# Varying a minibinder against a Burkholderiales host attachment protein

The target was a host attachment protein from Burkholderiales, or possibly one domain of it.

Target sequence: MKNNWLVVANASRARVLEKQGSEGPLVHVADLVHPESRQKGSDLSDDRPGRVDRIGGGLNSSAYPPHTDPRHREHERFAREVAKLLSDGVAADRCGGLLLVASNPFLGELKSHLSEQATKAIVRTVPSDYTLLRESELEERLHL

Starting binder sequence: SPIFIIIREGDVAYARIVGEPEIVAFRAGDTELPPPPEGATVEDIRKVMELAREFLAEYRREQQ

Modelled complex:
Amino acid sequence: MKNNWLVVANASRARVLEKQGSEGPLVHVADLVHPESRQKGSDLSDDRPGRVDRIGGGLNSSAYPPHTDPRHREHERFAREVAKLLSDGVAADRCGGLLLVASNPFLGELKSHLSEQATKAIVRTVPSDYTLLRESELEERLHL
Amino acid sequence: SPIFIIIREGDVAYARIVGEPEIVAFRAGDTELPPPPEGATVEDIRKVMELAREFLAEYRREQQ
């Protein structure tokens, strides 16, 4: 019998837990971590050349897609990796359903990268960032 | 910046950078910080080790 996976995430951490039956505990399956603070301004070299808007100062009504800033690109990359882990788990028959808990826009990004099979396996979504809750608090808040 | 995946197998937590094959193993009781894999800093590995220790302790409690 396949258990459901609970995914509790934000743009920098995703906790993948397995619910061990209707009465069992949440058990860790995996974490993905994107340490956002690795790029400290560090030391004294804090000025970046080329940070001026001398190129992008034009009219934005042209409907051209805006430049993706590095932070947004990293969040999208993280969502893609989390979605891959979940999609692989569903495809390998290691879980029967997915409970997704993450605030938007990350929740939307995550869902957009899921495989068709994993998308069909979504049992529930909760648009909240519960990454700091302990497992007992998750069980209470989500009525598990 | 690297994305790490951390998985527990038995009493060992394994971490690797997504897209890279090198795996760093953490066992309960390890006190030394392993050398960081290519693409990671010492601080990255320190944070990952702290999480790995927490996972090993938490998982063991959940199985009891």

Every structure and binding effect described here was computed, not measured.

## The helix face and the binder's loops

The first candidate combined I7V, in the binder's first strand, with K47V, in its helix, and ranked far higher than the start. Position 7 only grazed target V29 and A30 with either side chain. K47 had made no lasting contact, whereas V47 rested against target P35 and R38. Binder D44 also reached P35, while binder S1 and E58 gained hydrogen bonds to target E74 and the E135 backbone, respectively. Valine plausibly suited a proline and an arginine better than a positive lysine did, but neither change was tested alone. Both were carried forward.

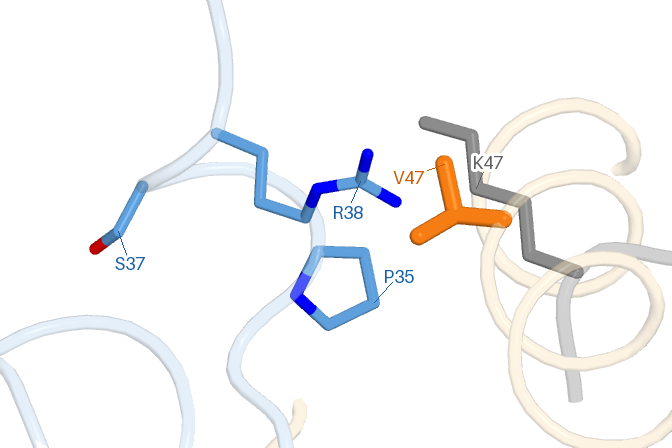
K47V, with the old side chain in gray, the new one in orange, and target P35, S37 and R38 in blue. Only one of the repeated predictions is pictured each time, with dashes for its possible hydrogen bonds; only those that persist from model to model count as bonds in the text.

V18E, in a binder loop, was predicted to be strongly deleterious relative to the best design so far. The valine had lain against target E81, and with glutamate the binder could not be placed reliably. Repulsion between the two acids was a reasonable but unconfirmed explanation.

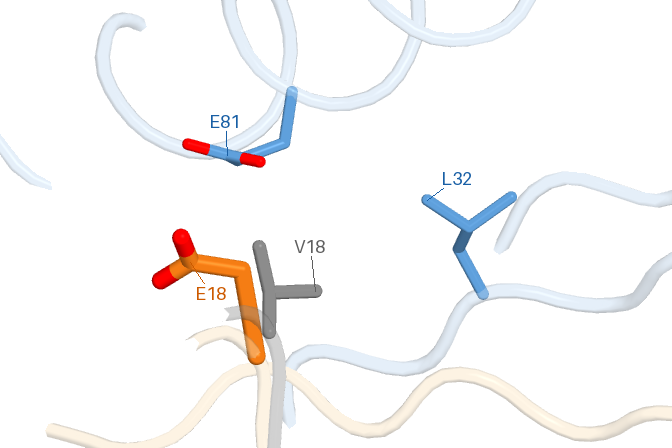
V18E near target L32 and E81.

Near the binder's N-terminus, I3Y ranked far lower. Isoleucine had nestled among target H34, R77, F78 and E81, while tyrosine met H34, E74 and F78 in a shifted pose. Binder L51 reached target R38, but binder S1 lost its hydrogen bonds to target H34, E74 and R77. The larger ring probably could not fit without displacing the terminus.

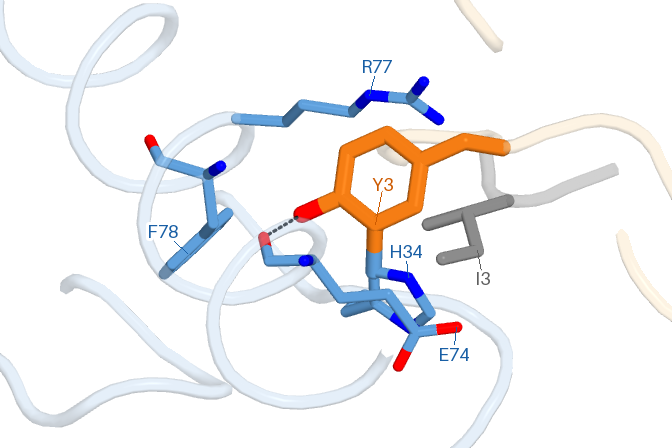
I3Y with target H34, E74, R77 and F78, the old binder overlaid on the new pose.

## The helix ends and the paired strand

E58T, toward the end of the binder's helix, was computed to be unfavorable. Despite their like charges, E58 had leaned on target E135 and hydrogen-bonded to its backbone. Threonine scarcely reached that residue, and binder S1 also let go of target E36. The longer side chain's contacts seemed to outweigh the cost of its charge.

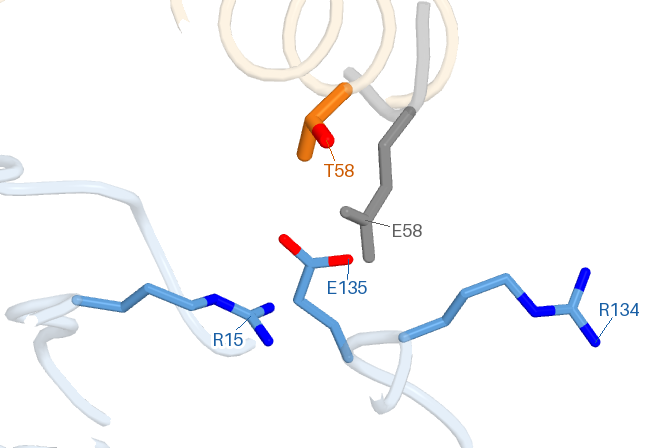
E58T beside target R15, R134 and E135.

The candidate with I5N, in the first strand, ranked lower. Isoleucine had touched target A30, whereas asparagine met target L32 and hydrogen-bonded to the D31 backbone. That bond may not have repaid the cost of taking a polar amide out of water and giving up a residue that favors strands.

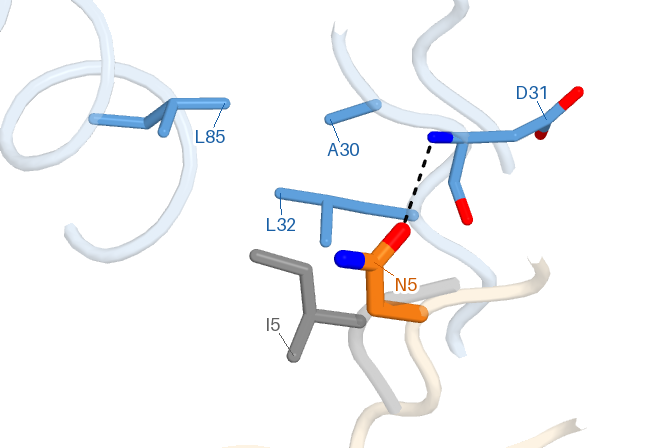
I5N with target A30, D31, L32 and L85.

Early in the helix, D44T was predicted to be strongly deleterious. Both side chains sat against target P35, so the contacts did not explain the result. Aspartate often stabilizes the first turn of a helix, which may have mattered here.

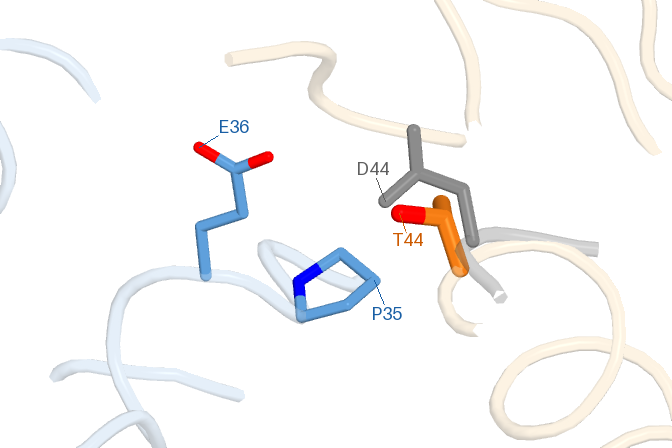
D44T next to target P35 and E36.

I6Y ranked far lower than the best design so far. This strand position kept its backbone hydrogen bond with target D31, and the ring added contacts with D31 and V33. Binder E58, however, lost its hold on target E135. Extra bulk on the strand may have kept the neighboring helix from settling.

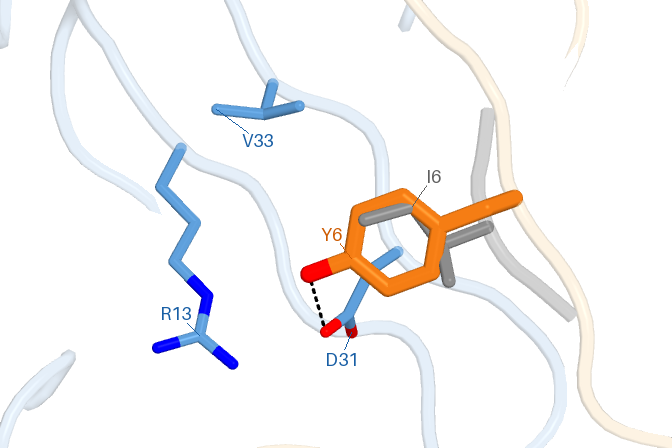
I6Y alongside target R13, D31 and V33.

## The N-terminus and the strand that follows it

P2T, in the binder's N-terminal loop, was computed to be highly unfavorable. Neither residue did more than brush target V33, H34, P35 and R77. Binder I6 gained contact with target D31, but binder S1 lost target E36, and binder E58 lost its bond to the target's E135 backbone. Proline's value was probably indirect, since its ring restricts the backbone and could have held the terminus in place.

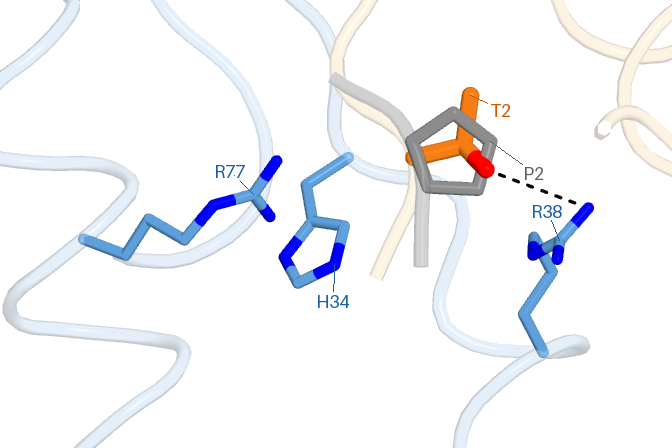
P2T near target H34, R38 and R77.

Farther along the strand, R8Y was predicted to be neutral. Arginine had no stable partner on the target, while tyrosine lay against target H28 and D31 and hydrogen-bonded to the latter. These new contacts may only have offset the interactions with water that they replaced. R8 was retained.

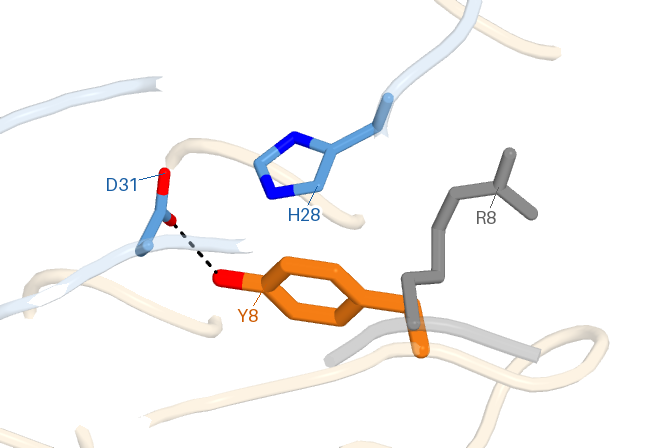
R8Y with target H28 and D31.

The I5W candidate ranked far lower. Tryptophan contacted target L32 in place of A30. Binder I6 and V7 gained contacts with target V33 and A30, respectively, but binder F55 came away from target H28. Taken with I5N, this suggested that position 5 preferred a nonpolar side chain of moderate size.

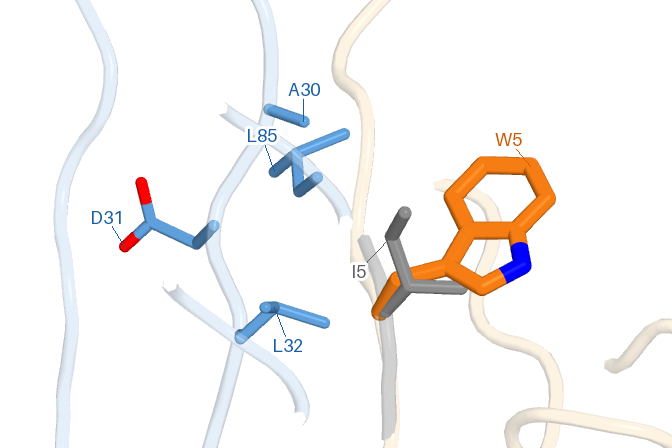
I5W among target A30, D31, L32 and L85.

At the very tip of the binder, S1T was computed to be unfavorable. Serine had hydrogen-bonded to target H34, E36 and E74 and made a backbone hydrogen bond to R77. Threonine kept only the links to H34 and R77, although binder V7 gained contact with target A30. The added methyl group likely hindered the terminus from fitting among its polar partners.

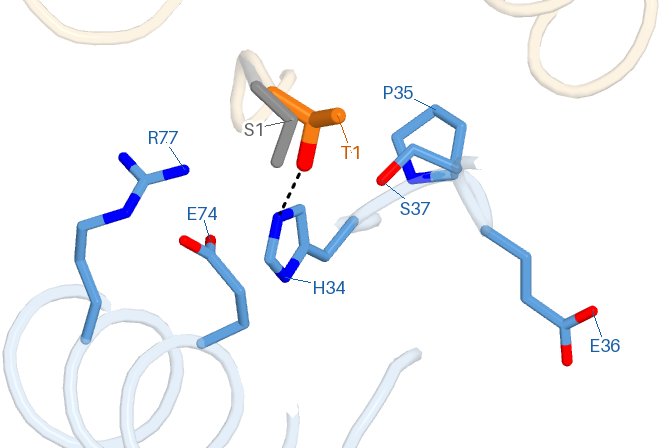
S1T with target residues including H34, E36, E74 and R77.

F4I was predicted to be strongly deleterious. Either residue paired its strand backbone with target V33 and touched P35, so the differences lay elsewhere. Binder S1 lost its bonds to target E36 and E74, and binder D44 left P35. Gains that included a salt bridge from binder E58 to target R13 did not compensate. A flat aromatic ring stacks well on proline and may have set the register for nearby contacts.

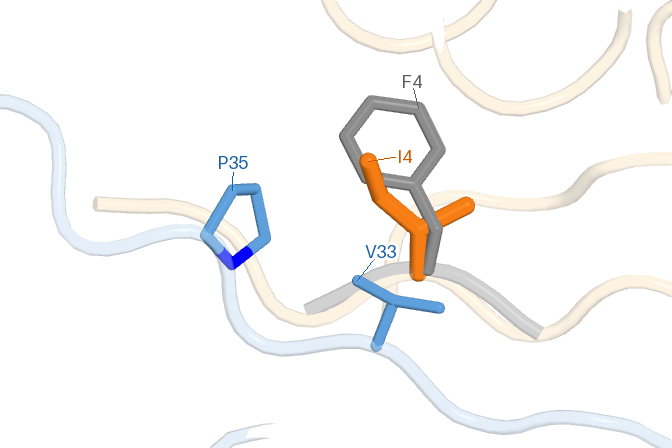
F4I beside target V33 and P35.

## Around target E81 and P35

V18N ranked far lower than the best design so far. Valine's contact with target E81 gave way to a faint approach to R77 and E81, and binder V47 and E58 lost target P35 and E135, respectively. Because asparagine is uncharged, repulsion could not explain both results at position 18. A need for a nonpolar side chain in this loop fit them better.

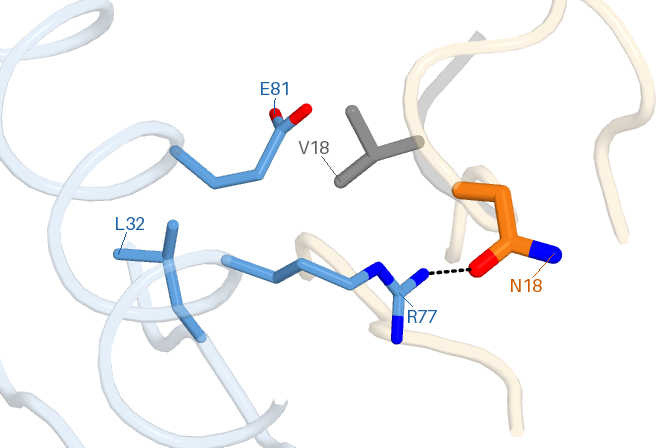
V18N near target L32, R77 and E81.

In the helix, D44F was predicted to be neutral and was not kept. Unlike aspartate, phenylalanine made no persistent contact with target P35 or anything else on the target. Binder R8 gained a backbone pairing with target V29, and binder F4 settled against target V33. These gains may have balanced the loss of contacts from binder S1, V47 and L51 to target E36, P35 and R13, respectively.

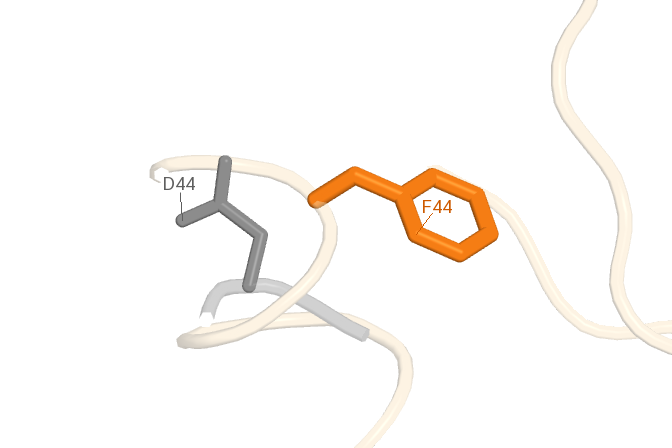
D44F, with the old binder superimposed on the new pose.

D44Y ranked far lower. Tyrosine also left target P35, which binder E43 now touched, and the pairing of binder R8 with target V29 appeared again. This time binder S1 lost its bond to target E74 as well as E36. That may have contributed, but the contacts did not clearly explain why position 44 tolerated phenylalanine and neither tyrosine nor threonine.

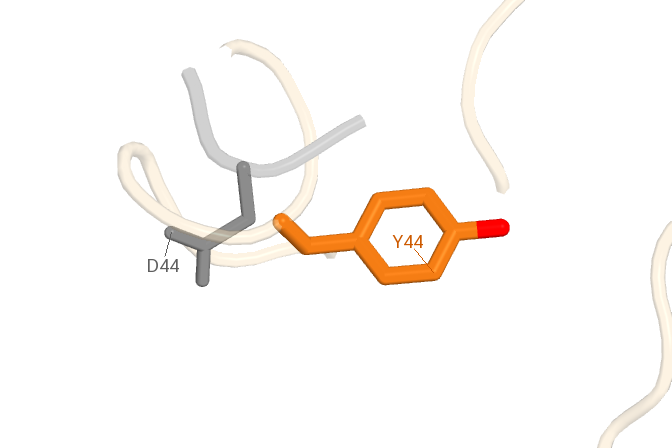
D44Y, with the old binder overlaid on the new pose.

## The helix and its neighbors across the interface

Midway along the helix, L51V was computed to be favorable. Leucine had contacted target R13 and V33, and valine kept both while adding D31. On the binder's strand, I6 gained contact with target V33 and V7 with target A30. The shorter side chain probably let helix and strand sit closer to the target. This candidate became the best design so far.

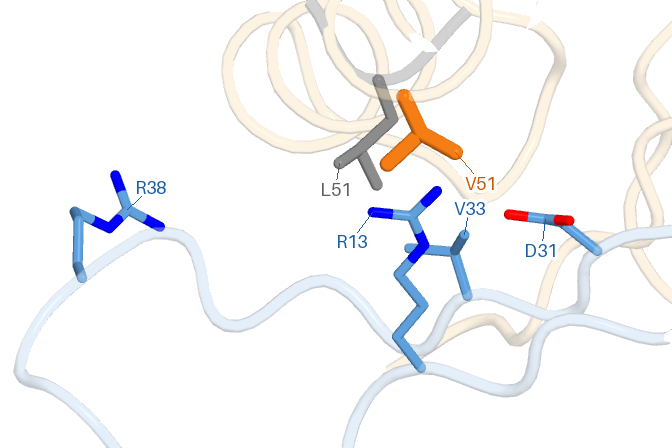
L51V with target R13, D31, V33 and R38.

I6Y, now made alongside V51, ranked far lower. Tyrosine preserved isoleucine's backbone bond to target D31 and its contact with V33, and also pressed against D31. Meanwhile binder S1 lost its bond to target H34, binder V7 left target A30, and binder E58 lost its bond to the target's E135 backbone. The same outcome in two backgrounds suggested too little room for a ring.

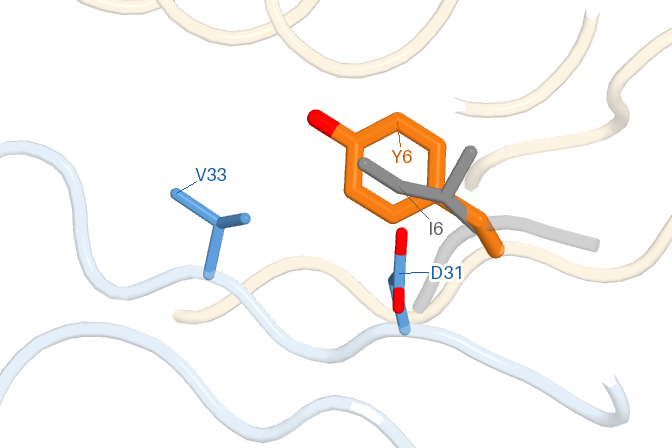
I6Y next to target D31 and V33.

E62Q, at the helix's C-terminal end, was predicted to be beneficial. Glutamate had placed a negative charge near target E135, whereas glutamine hydrogen-bonded to E135 and to the backbone of target L26. Binder I6 gained contact with target D31, although binder E58 lost its bond to the E135 backbone. An amide keeps glutamate's reach and can donate hydrogen bonds, so it likely turned a repulsion into an attraction. The change was carried forward.

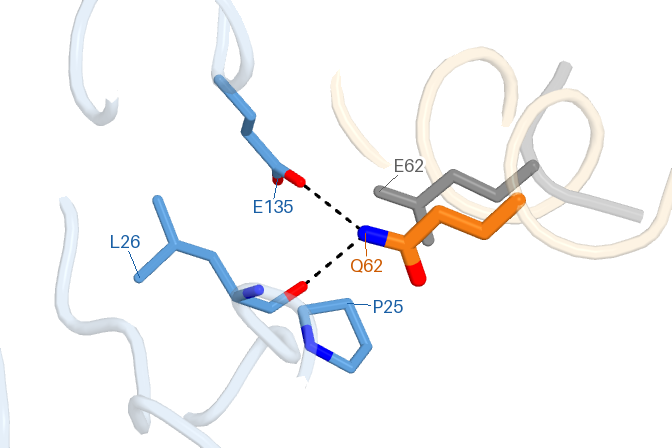
E62Q beside target P25, L26 and E135.

A candidate pairing I3F in the N-terminal loop with V51I in the helix was computed to be highly unfavorable. F3 still met target H34, R77, F78 and E81, while I51 kept target R13 and V33 but lost D31. Binder S1, I6 and V18 also lost contacts with target E74, D31 and E81, respectively. Both changes added bulk where smaller residues had fared better, so either or both could have been responsible.

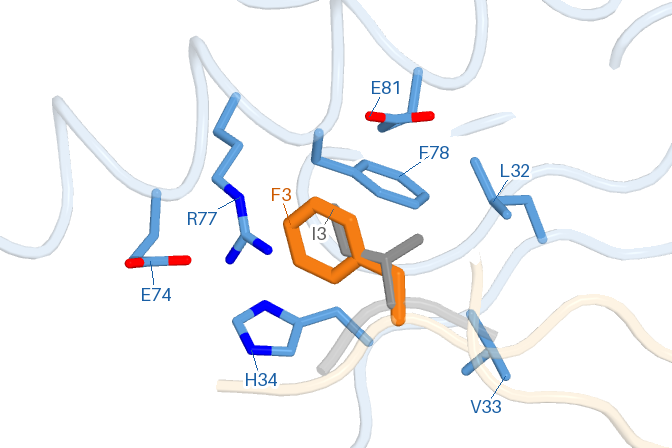
I3F with target residues including H34, R77, F78 and E81.

## The whole interface

The best design overall carried I7V, K47V, L51V and E62Q. It ranked far higher than the start, and its interface was predicted with confidence.

Final binder sequence: SPIFIIVREGDVAYARIVGEPEIVAFRAGDTELPPPPEGATVEDIRVVMEVAREFLAEYRRQQQ

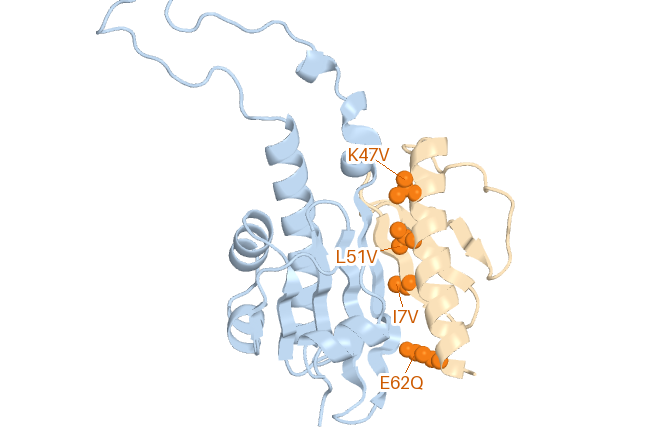
The final complex, with the target in pale blue, the binder in pale orange and the side chains that differ from the start as orange spheres.

The predictions favored a binder whose strand paired with the target's, through backbone bonds from binder F4 and I6 to target V33 and D31. The preferred side chains were phenylalanine at position 4, against target P35, and isoleucine at 5 and 6. At the N-terminus, they favored a small hydrogen-bonding serine, then proline, then an isoleucine fitted among target H34, R77, F78 and E81. Nonpolar binder V18 sat next to that patch.

On the binder's helix, the predictions favored compact valines at 51, over target R13, D31 and V33, and probably at 47, against target P35 and R38. Binder E50 and E54 formed salt bridges with target R38 and R13 in the final model, and binder F55 covered target H28 and D31, though none of these was varied. Near target E135, the preference was for glutamate's reach at position 58 and a neutral amide at 62.

The changes to avoid, by these predictions, were large rings at binder positions 3, 5 and 6, polar residues at 5 and 18, and threonine or tyrosine at 44. Added contacts alone were a poor guide, since a local gain often came with losses at the N-terminus or the far end of the helix.